Antibody Fv variants against a DUF6894 domain-containing protein

The surface covered by this antibody spanned a helix, neighbouring strands and adjoining loops of a DUF6894 domain-containing protein from the Rhizobium/Agrobacterium group. It mixed aromatic and aliphatic side chains with many acidic ones.

Target sequence: MTAFYFKVIDNDGTIPADDAFEFPDLIAAIRQAKIVLAEMALDGLPQAPVEALEIEVQNADHRPVVRMKLELKIQWSTA

Starting Fv: VH: EVQLVQSGAEVKKPGASVKVSCKASGYTFTDYVIHWVRQAPGQGLEWIGGINPDVNGKFYRRKFQGRVTMTADTSTSTVYMELSSLRSEDTAVYYCARFPRPGIAKEAYWGQGTLVTVSS VL: DVQVTQSPSSLSASVGDRVTITCRSSQSHQLSSSEKFLSWYLHKPGKAPQLLIYEASNRASGVPDRFSGSGSGTDFTLTISSLQPEDFATYYCQQLVLSIYTFGQGTKVEIK

Folding the sequences together gives this model.
Amino acid sequence: MTAFYFKVIDNDGTIPADDAFEFPDLIAAIRQAKIVLAEMALDGLPQAPVEALEIEVQNADHRPVVRMKLELKIQWSTA
Amino acid sequence: EVQLVQSGAEVKKPGASVKVSCKASGYTFTDYVIHWVRQAPGQGLEWIGGINPDVNGKFYRRKFQGRVTMTADTSTSTVYMELSSLRSEDTAVYYCARFPRPGIAKEAYWGQGTLVTVSS
Amino acid sequence: DVQVTQSPSSLSASVGDRVTITCRSSQSHQLSSSEKFLSWYLHKPGKAPQLLIYEASNRASGVPDRFSGSGSGTDFTLTISSLQPEDFATYYCQQLVLSIYTFGQGTKVEIK
């Protein structure tokens, strides 16, 4: 079990990586980060063409190891 | 029918450890996080942490970090919470629970509670 | 750590009264993807807590219409439109941030 931290970033602000999460490996941490992204997207999907929701996974030393980004892009199909 | 059934009451001395079990039934065990909450006499509800059996992920409130260990046994659909270095202020009713998830789950389920008493 | 403060800590009321309880979160950022991550519970001694409201404003199954929730972001309200004898209990809000749950300190509603 190894400690990881999650920092959440959008166009409006940041949730700092304050609380530790324990996982057997980075792959498990990434799977949990995907779950967190899905939960947050269900509460309020990004509406703007450039708006995005990002999770940064940090290791036990608070060093970034993975970034995951969810974007909503709207392309209108008018002539 | 979703059920969370906890182990019985425990009496412990300061410095000991306690391990409380929570057996889940009526749903796919790995689909939901199981949380632990306590209530000390005369106090409010306090979240301790949770375990996601799907990814074997564990999340603890900072004040419990280092004293709490959570494990899951998928073969028995059972979660365990172990609290070490017990103090008198750890006397409380301990609950396991499943909480609503935004956009997905609309229900909460709680175990019956387990009284842990820490006394000299 | 997120801190969640309920107001008032206790109140006395009579059957039929309108009761309002507020919940404020120290989480001040304005992420639209987490504005409604708040639930309300009713708790009576010797019983497990009972979910009343999820996602800020949705009543849980079997919860009477007299219970309503509102708010978003950092400020949330539980309203009981006409208090009934079974509603004398302690009420808790619960906020979710990044898989971490925080309960308010509770509001005890007592008979006057």

All structures and binding outcomes here were computed, and none was checked by experiment. Residues are numbered sequentially along each chain, without an antibody numbering scheme. Each trial ranked one substitution against the parent, meaning the best design up to that point.

1. Heavy N56G removed a CDR-H2 side chain that rested against target Pro24. With glycine there, the Fv was predicted to be a looser partner, and the parent was kept. The variant could not be placed reliably on the target, so lost packing and a more flexible loop remain only possible explanations.

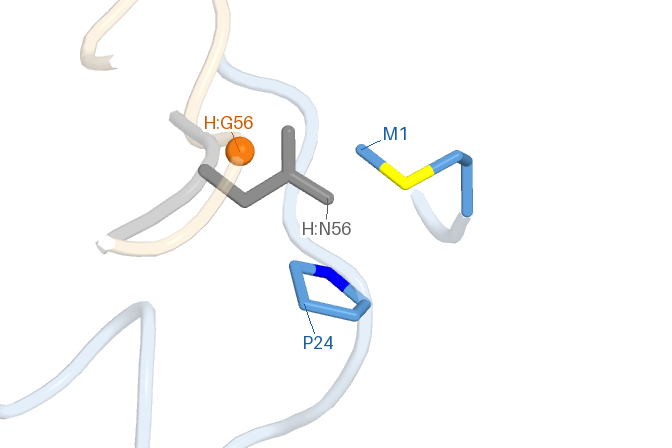
Heavy N56G near target Met1 and Pro24, with the old side chain in gray, the new residue in orange and target residues in blue. These views use one predicted model apiece and draw its polar contacts as dashes; the text counts only contacts that most of the models share.

2. Light K36R replaced a CDR-L1 lysine that only grazed target Asp43. Per the model, recognition was probably left intact, and the parent stayed. Arginine formed a salt bridge with target Asp43, and light His29 reached target Thr14. The charge pair may have repaid little more than the cost of shedding water.

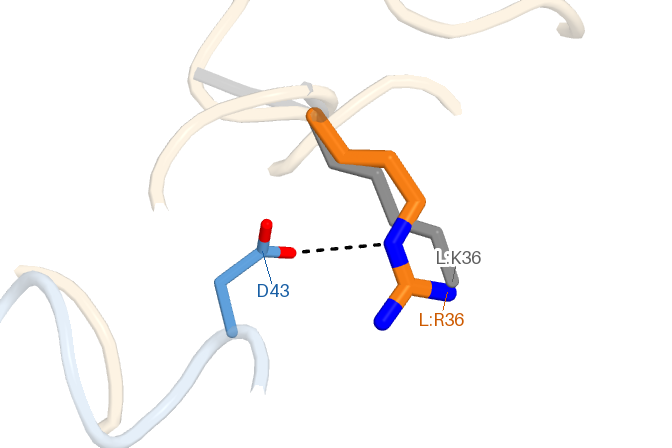
Light K36R beside target Asp43.

3. Next came light L98V, in CDR-L3, where leucine lay against the target strand residues Val8 and Ile15. It helped predicted binding greatly, and the variant became the parent. Valine kept those contacts and added target Phe6. Its shorter, beta-branched side chain probably fitted this hydrophobic patch better, letting the loop settle against the strands.

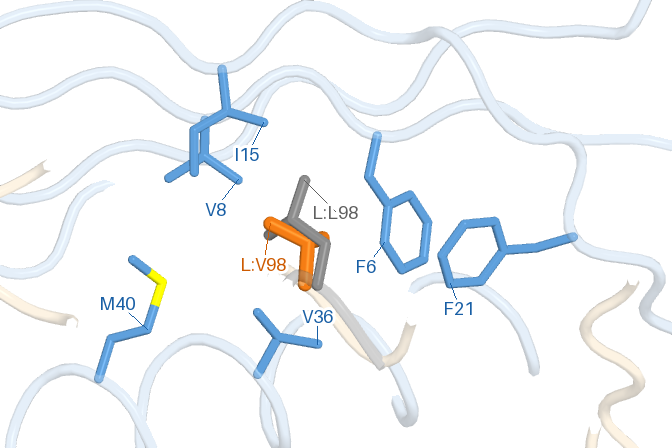
Light L98V among target Phe6, Val8, Ile15 and Phe21.

4. Light S99L changed the adjacent CDR-L3 serine, which touched target Phe21 and hydrogen-bonded to target Gln32. With leucine built in, the Fv was predicted to be a far tighter partner, and the substitution was carried forward alongside light L98V. Leucine gave up the hydrogen bond but packed against target Phe6, Phe21, Gln32 and Val36. Elsewhere, heavy Gln65 gained a hydrogen bond to target Glu22, and light Phe37 left target Glu39. Filling the nonpolar space between strands and helix likely outweighed the losses.

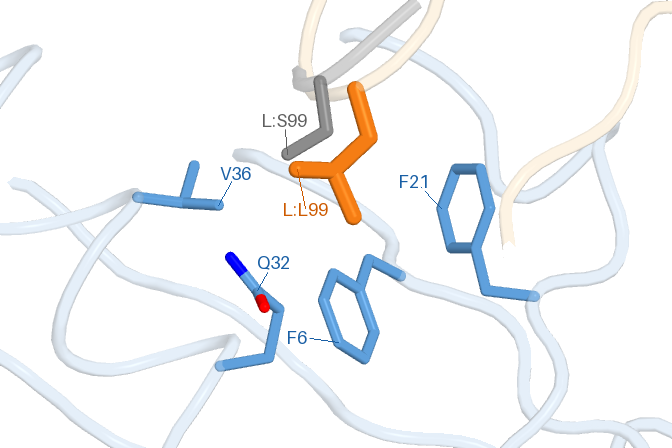
Light S99L among target Phe6, Phe21, Gln32 and Val36.

5. Light S32K altered a CDR-L1 serine that made a backbone hydrogen bond to target Asp10 and also bonded to target Asp12. The model suggested essentially unchanged recognition, so serine stayed. Lysine kept the backbone bond but merely leaned on target Asp12, while light His29 met target Ile15. The added charge found no salt bridge despite its acidic neighbours.

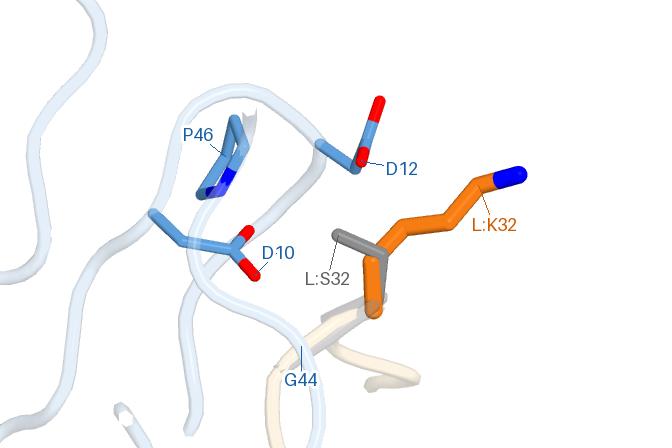
Light S32K near target Asp10, Asp12, Gly44 and Pro46.

6. Light S34M concerned another CDR-L1 serine, which touched target Met40 and made a backbone hydrogen bond to target Asp43. It made little difference to predicted binding and was not kept. Methionine found no lasting contact, and light Ser33 lost its hold on target Asp10 and Met40, although light Phe37 regained target Glu39. The lost contacts may have contributed little.

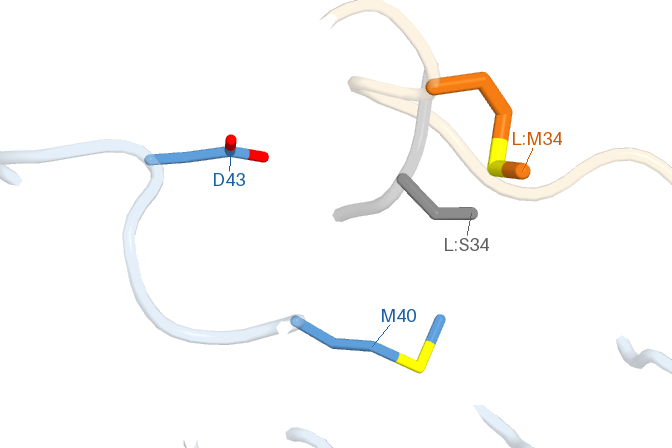
Light S34M beside target Met40 and Asp43.

7. Light S32Y put an aromatic ring in place of the serine bonded to target Asp10 and Asp12. So modified, the Fv was expected to be much the same partner, and the parent stood. Tyrosine preserved the backbone bond and lay against target Asp10, Asp12, Pro49 and Val50. The wider contact perhaps only offset the lost hydrogen bond to target Asp12.

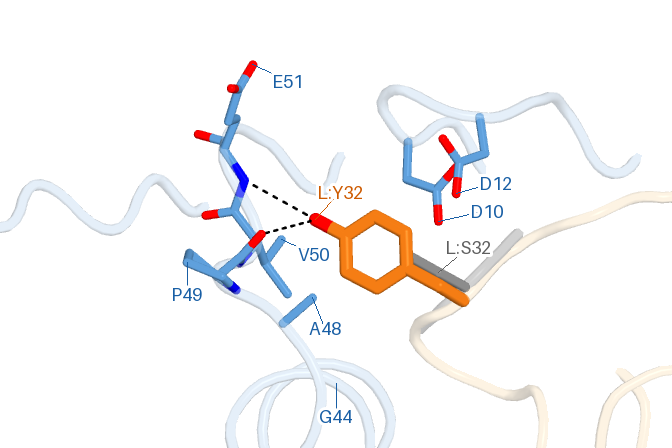
Light S32Y near target Asp10, Asp12, Pro49 and Val50.

8. Heavy G57H added a side chain to a CDR-H2 glycine in marginal contact with target Glu22 and Phe23. Per the model, it probably impaired recognition severely, and glycine was retained. No dependable bound structure emerged. Histidine may have lacked room, or the loop may have needed a backbone conformation that glycine adopts most easily.

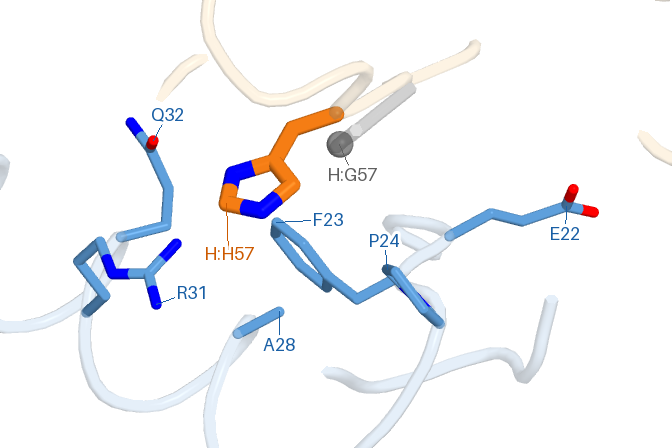
Heavy G57H near target Glu22, Phe23, Pro24 and Ala28.

9. Light S34R returned to the serine that contacted target Met40 and Asp43. It left computed binding about level, and the parent remained. Arginine rested on target Gly44 instead, without pairing with target Asp43, and light Ser33 again lost target Asp10 and Met40. As with methionine, this stretch of CDR-L1 seemed able to rearrange at little cost.

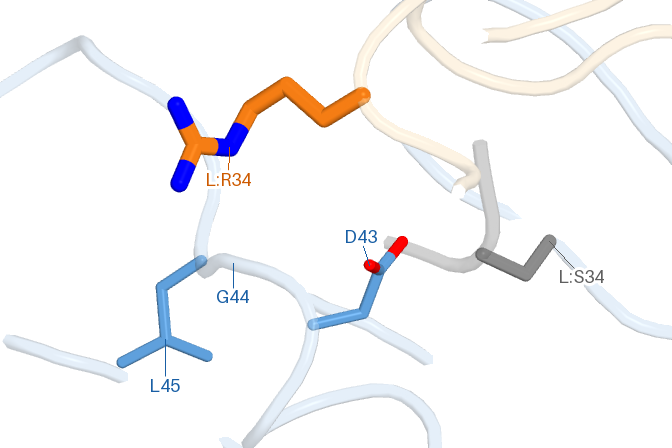
Light S34R near target Asp43, Gly44 and Leu45, with the parent laid onto the variant's pose.

10. Heavy R101S shortened a CDR-H3 arginine that formed a salt bridge with Glu39 on the target helix. With serine in place, the Fv was predicted to be an equivalent partner, and the substitution was not adopted. Serine scarcely reached target Glu39, which suggested that the bridge had supplied little net stabilization.

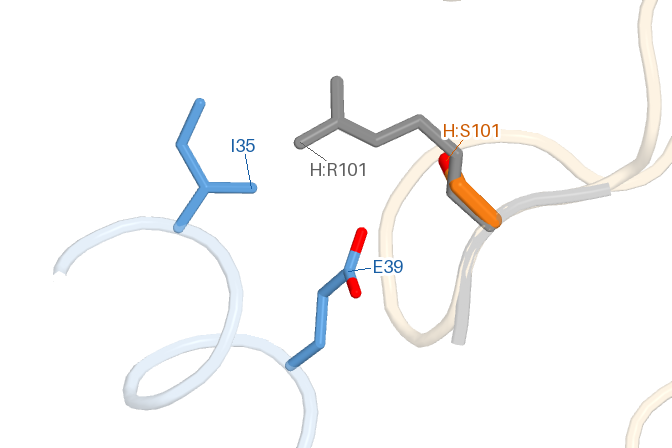
Heavy R101S beside target Ile35 and Glu39.

11. Light S33M replaced a CDR-L1 serine that hydrogen-bonded to target Asp10 through backbone and side chain and touched target Met40 and Leu53. In the model, recognition was probably unaffected, and serine stayed. Methionine kept the backbone bond and contacted target Gly44 and Leu53. Hydrogen bonds shifted around it: light Gln30 gained a backbone bond with target Thr14, for example, and light Lys36 took over from light Ser34 at target Asp43. Gains and losses plausibly cancelled.

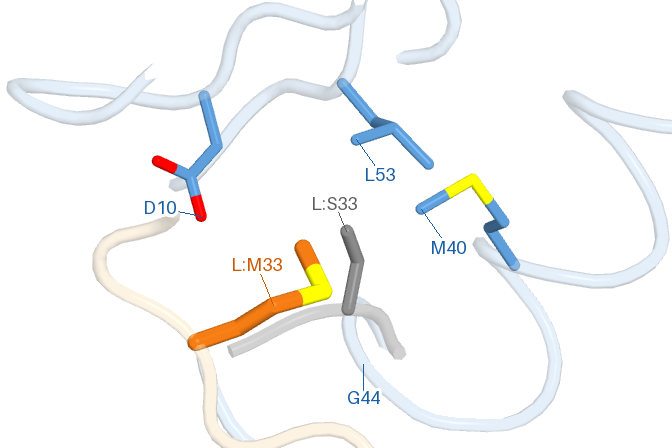
Light S33M near target Asp10, Met40, Gly44 and Leu53, with the parent laid onto the variant's pose.

12. Heavy K58M involved a CDR-H2 lysine that lay against target Met1 and paired backbone to backbone with target Glu22. It did not appreciably change predicted binding, so lysine remained. Methionine reproduced these interactions, and light His29 picked up target Ile15. Neither the packing nor the backbone bond appeared to need a positive charge.

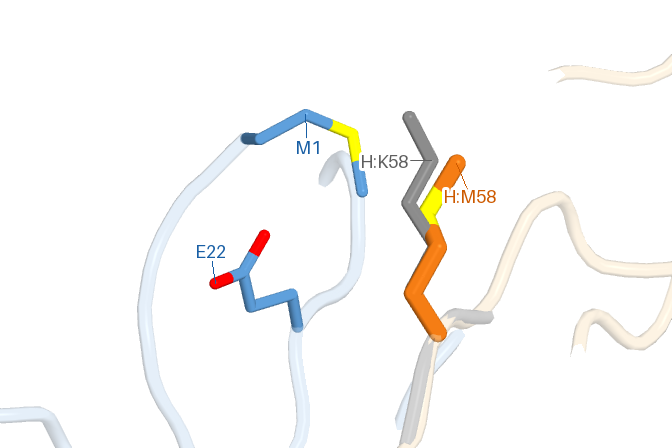
Heavy K58M beside target Met1 and Glu22.

13. Light S32R exchanged the serine bonded to target Asp10 and Asp12 for arginine. The resulting Fv was modelled as a comparable partner, and the parent was kept. Arginine held the backbone bond and formed a salt bridge with target Asp12. Light Lys36 gained a backbone bond to target Asp43, while light Ser33 lost its own to target Asp10. Serine, lysine, tyrosine and arginine all ranked alike here, suggesting that the side chain mattered little.

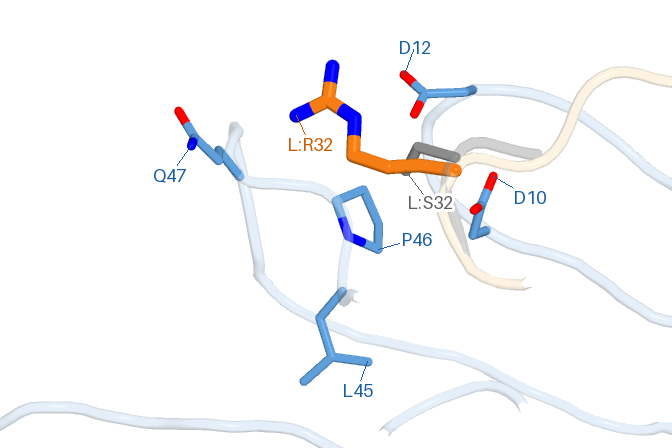
Light S32R near target Asp10, Asp12 and Pro46.

14. Heavy P102I replaced a CDR-H3 proline resting against target Glu39. Per the model, recognition probably stayed as it was, and proline was retained. Isoleucine met the same residue and no others, so neither proline's rigidity nor extra hydrophobic bulk seemed important there.

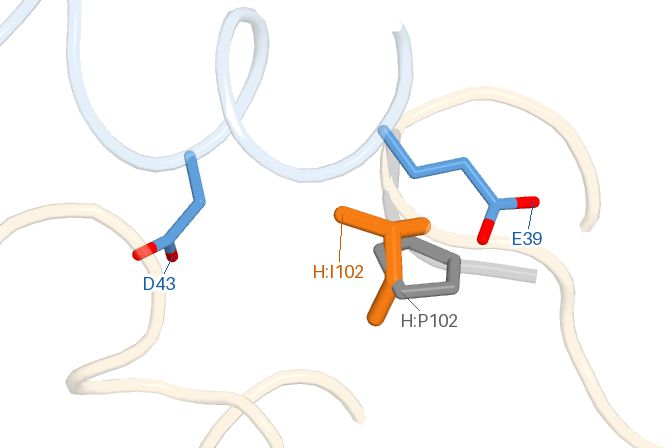
Heavy P102I near target Glu39 and Asp43.

15. Light V98Y revisited the CDR-L3 valine, by then seated against target Phe6, Val8, Ile15 and Phe21. It hurt predicted binding, and valine stayed. Tyrosine kept those neighbours and hydrogen-bonded to the backbone of target Phe6. However, heavy Gln65 lost its bond to target Glu22, and light Ser34 and Glu35 lost theirs to target Asp43. The ring may have pushed the Fv out of position, consistent with valine also outranking the larger leucine.

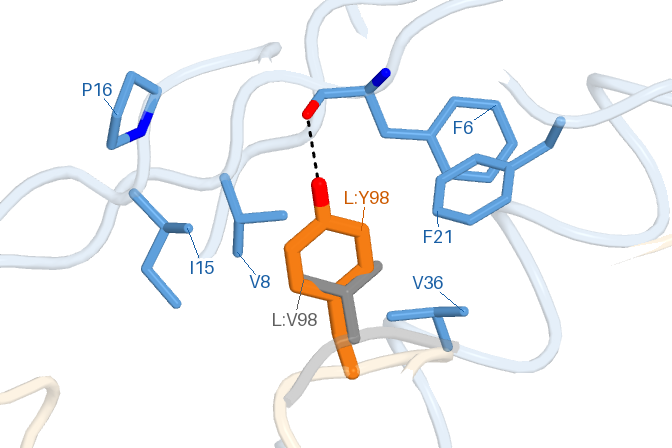
Light V98Y among target Phe6, Val8, Ile15 and Phe21.

16. Heavy N52R changed a CDR-H2 asparagine that hydrogen-bonded to Gln32 on the target helix. With arginine introduced, the Fv was predicted to be a far looser partner, and the parent stood. Arginine only brushed target Gln32 and Ile35, and heavy Asn56 came away from target Pro24. The long, charged side chain probably could not fit where the short amide had bonded, displacing the loop.

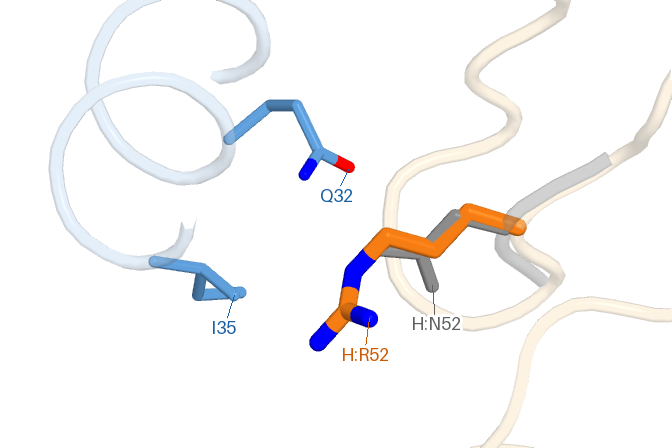
Heavy N52R beside target Gln32 and Ile35.

17. Heavy F59R replaced a CDR-H2 phenylalanine nestled against target Phe21, Phe23 and Gln32. The model indicated that recognition was probably much impaired, so phenylalanine was kept. The variant's placement was too uncertain for its contacts to be read. Losing aromatic packing while bringing a charge into a largely nonpolar site was a plausible cause.

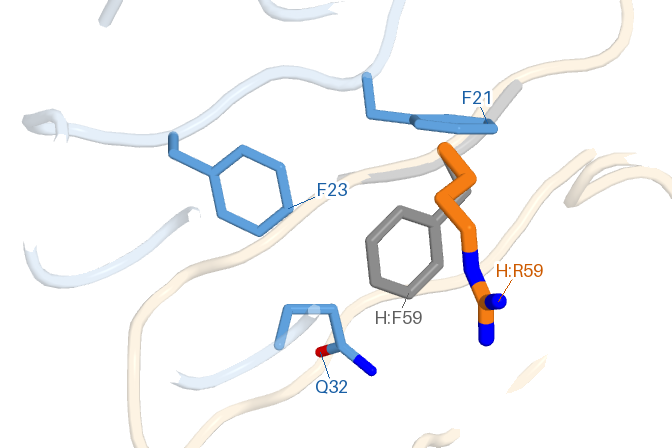
Heavy F59R near target Phe21, Phe23 and Gln32, with the variant laid onto the parent's pose.

18. Light K36D reversed the charge of the CDR-L1 lysine that skimmed target Asp43. It left predicted binding about the same and was not carried forward. Aspartate sat near the like charge of target Asp43, and light Ser34 and Glu35 lost their backbone bonds to that residue. Since arginine had also been neutral in effect, this edge of the interface seemed insensitive to charge.

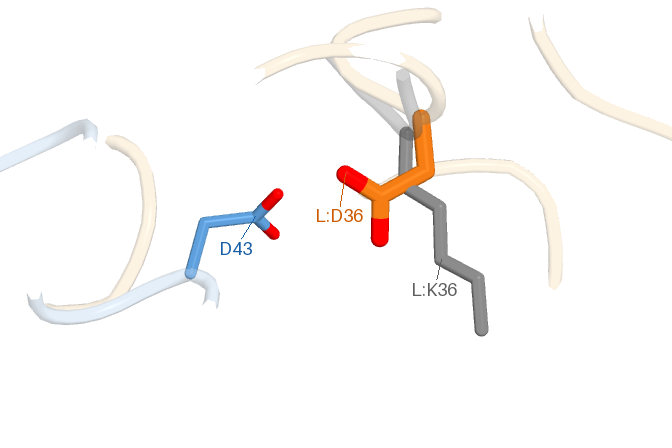
Light K36D beside target Asp43.

The best design overall was the parent established in trial 4, carrying light L98V and S99L. It ranked far above the starting Fv in predicted binding, and its interface was modelled with confidence.

Final Fv: VH: EVQLVQSGAEVKKPGASVKVSCKASGYTFTDYVIHWVRQAPGQGLEWIGGINPDVNGKFYRRKFQGRVTMTADTSTSTVYMELSSLRSEDTAVYYCARFPRPGIAKEAYWGQGTLVTVSS VL: DVQVTQSPSSLSASVGDRVTITCRSSQSHQLSSSEKFLSWYLHKPGKAPQLLIYEASNRASGVPDRFSGSGSGTDFTLTISSLQPEDFATYYCQQLVVLIYTFGQGTKVEIK

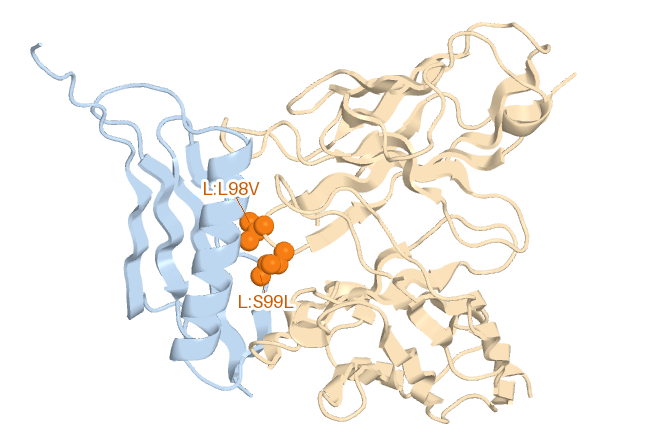
The final complex, with the target in pale blue, the Fv in pale orange and the side chains of light Val98 and Leu99 as orange spheres.

The predictions favored closely fitted hydrophobic packing from CDR-L3: a compact valine at light 98 against target Phe6, Val8, Ile15 and Phe21, and a leucine at light 99 reaching from the strands to target Gln32 and Val36. In CDR-H2 they favored keeping the aromatic heavy Phe59, the short amides of heavy Asn52 and Asn56, and heavy Gly57, although each was compared with only one alternative.

Light 32, 33, 34 and 36 and heavy 58, 101 and 102 tolerated the substitutions tried, and new salt bridges to the target's acidic loops brought no predicted gain. The changes to avoid, on these predictions, were side chains bulkier than valine at light 98, a small polar residue at light 99, arginine at heavy 52 or 59, removal of the side chain at heavy 56 and added bulk at heavy 57.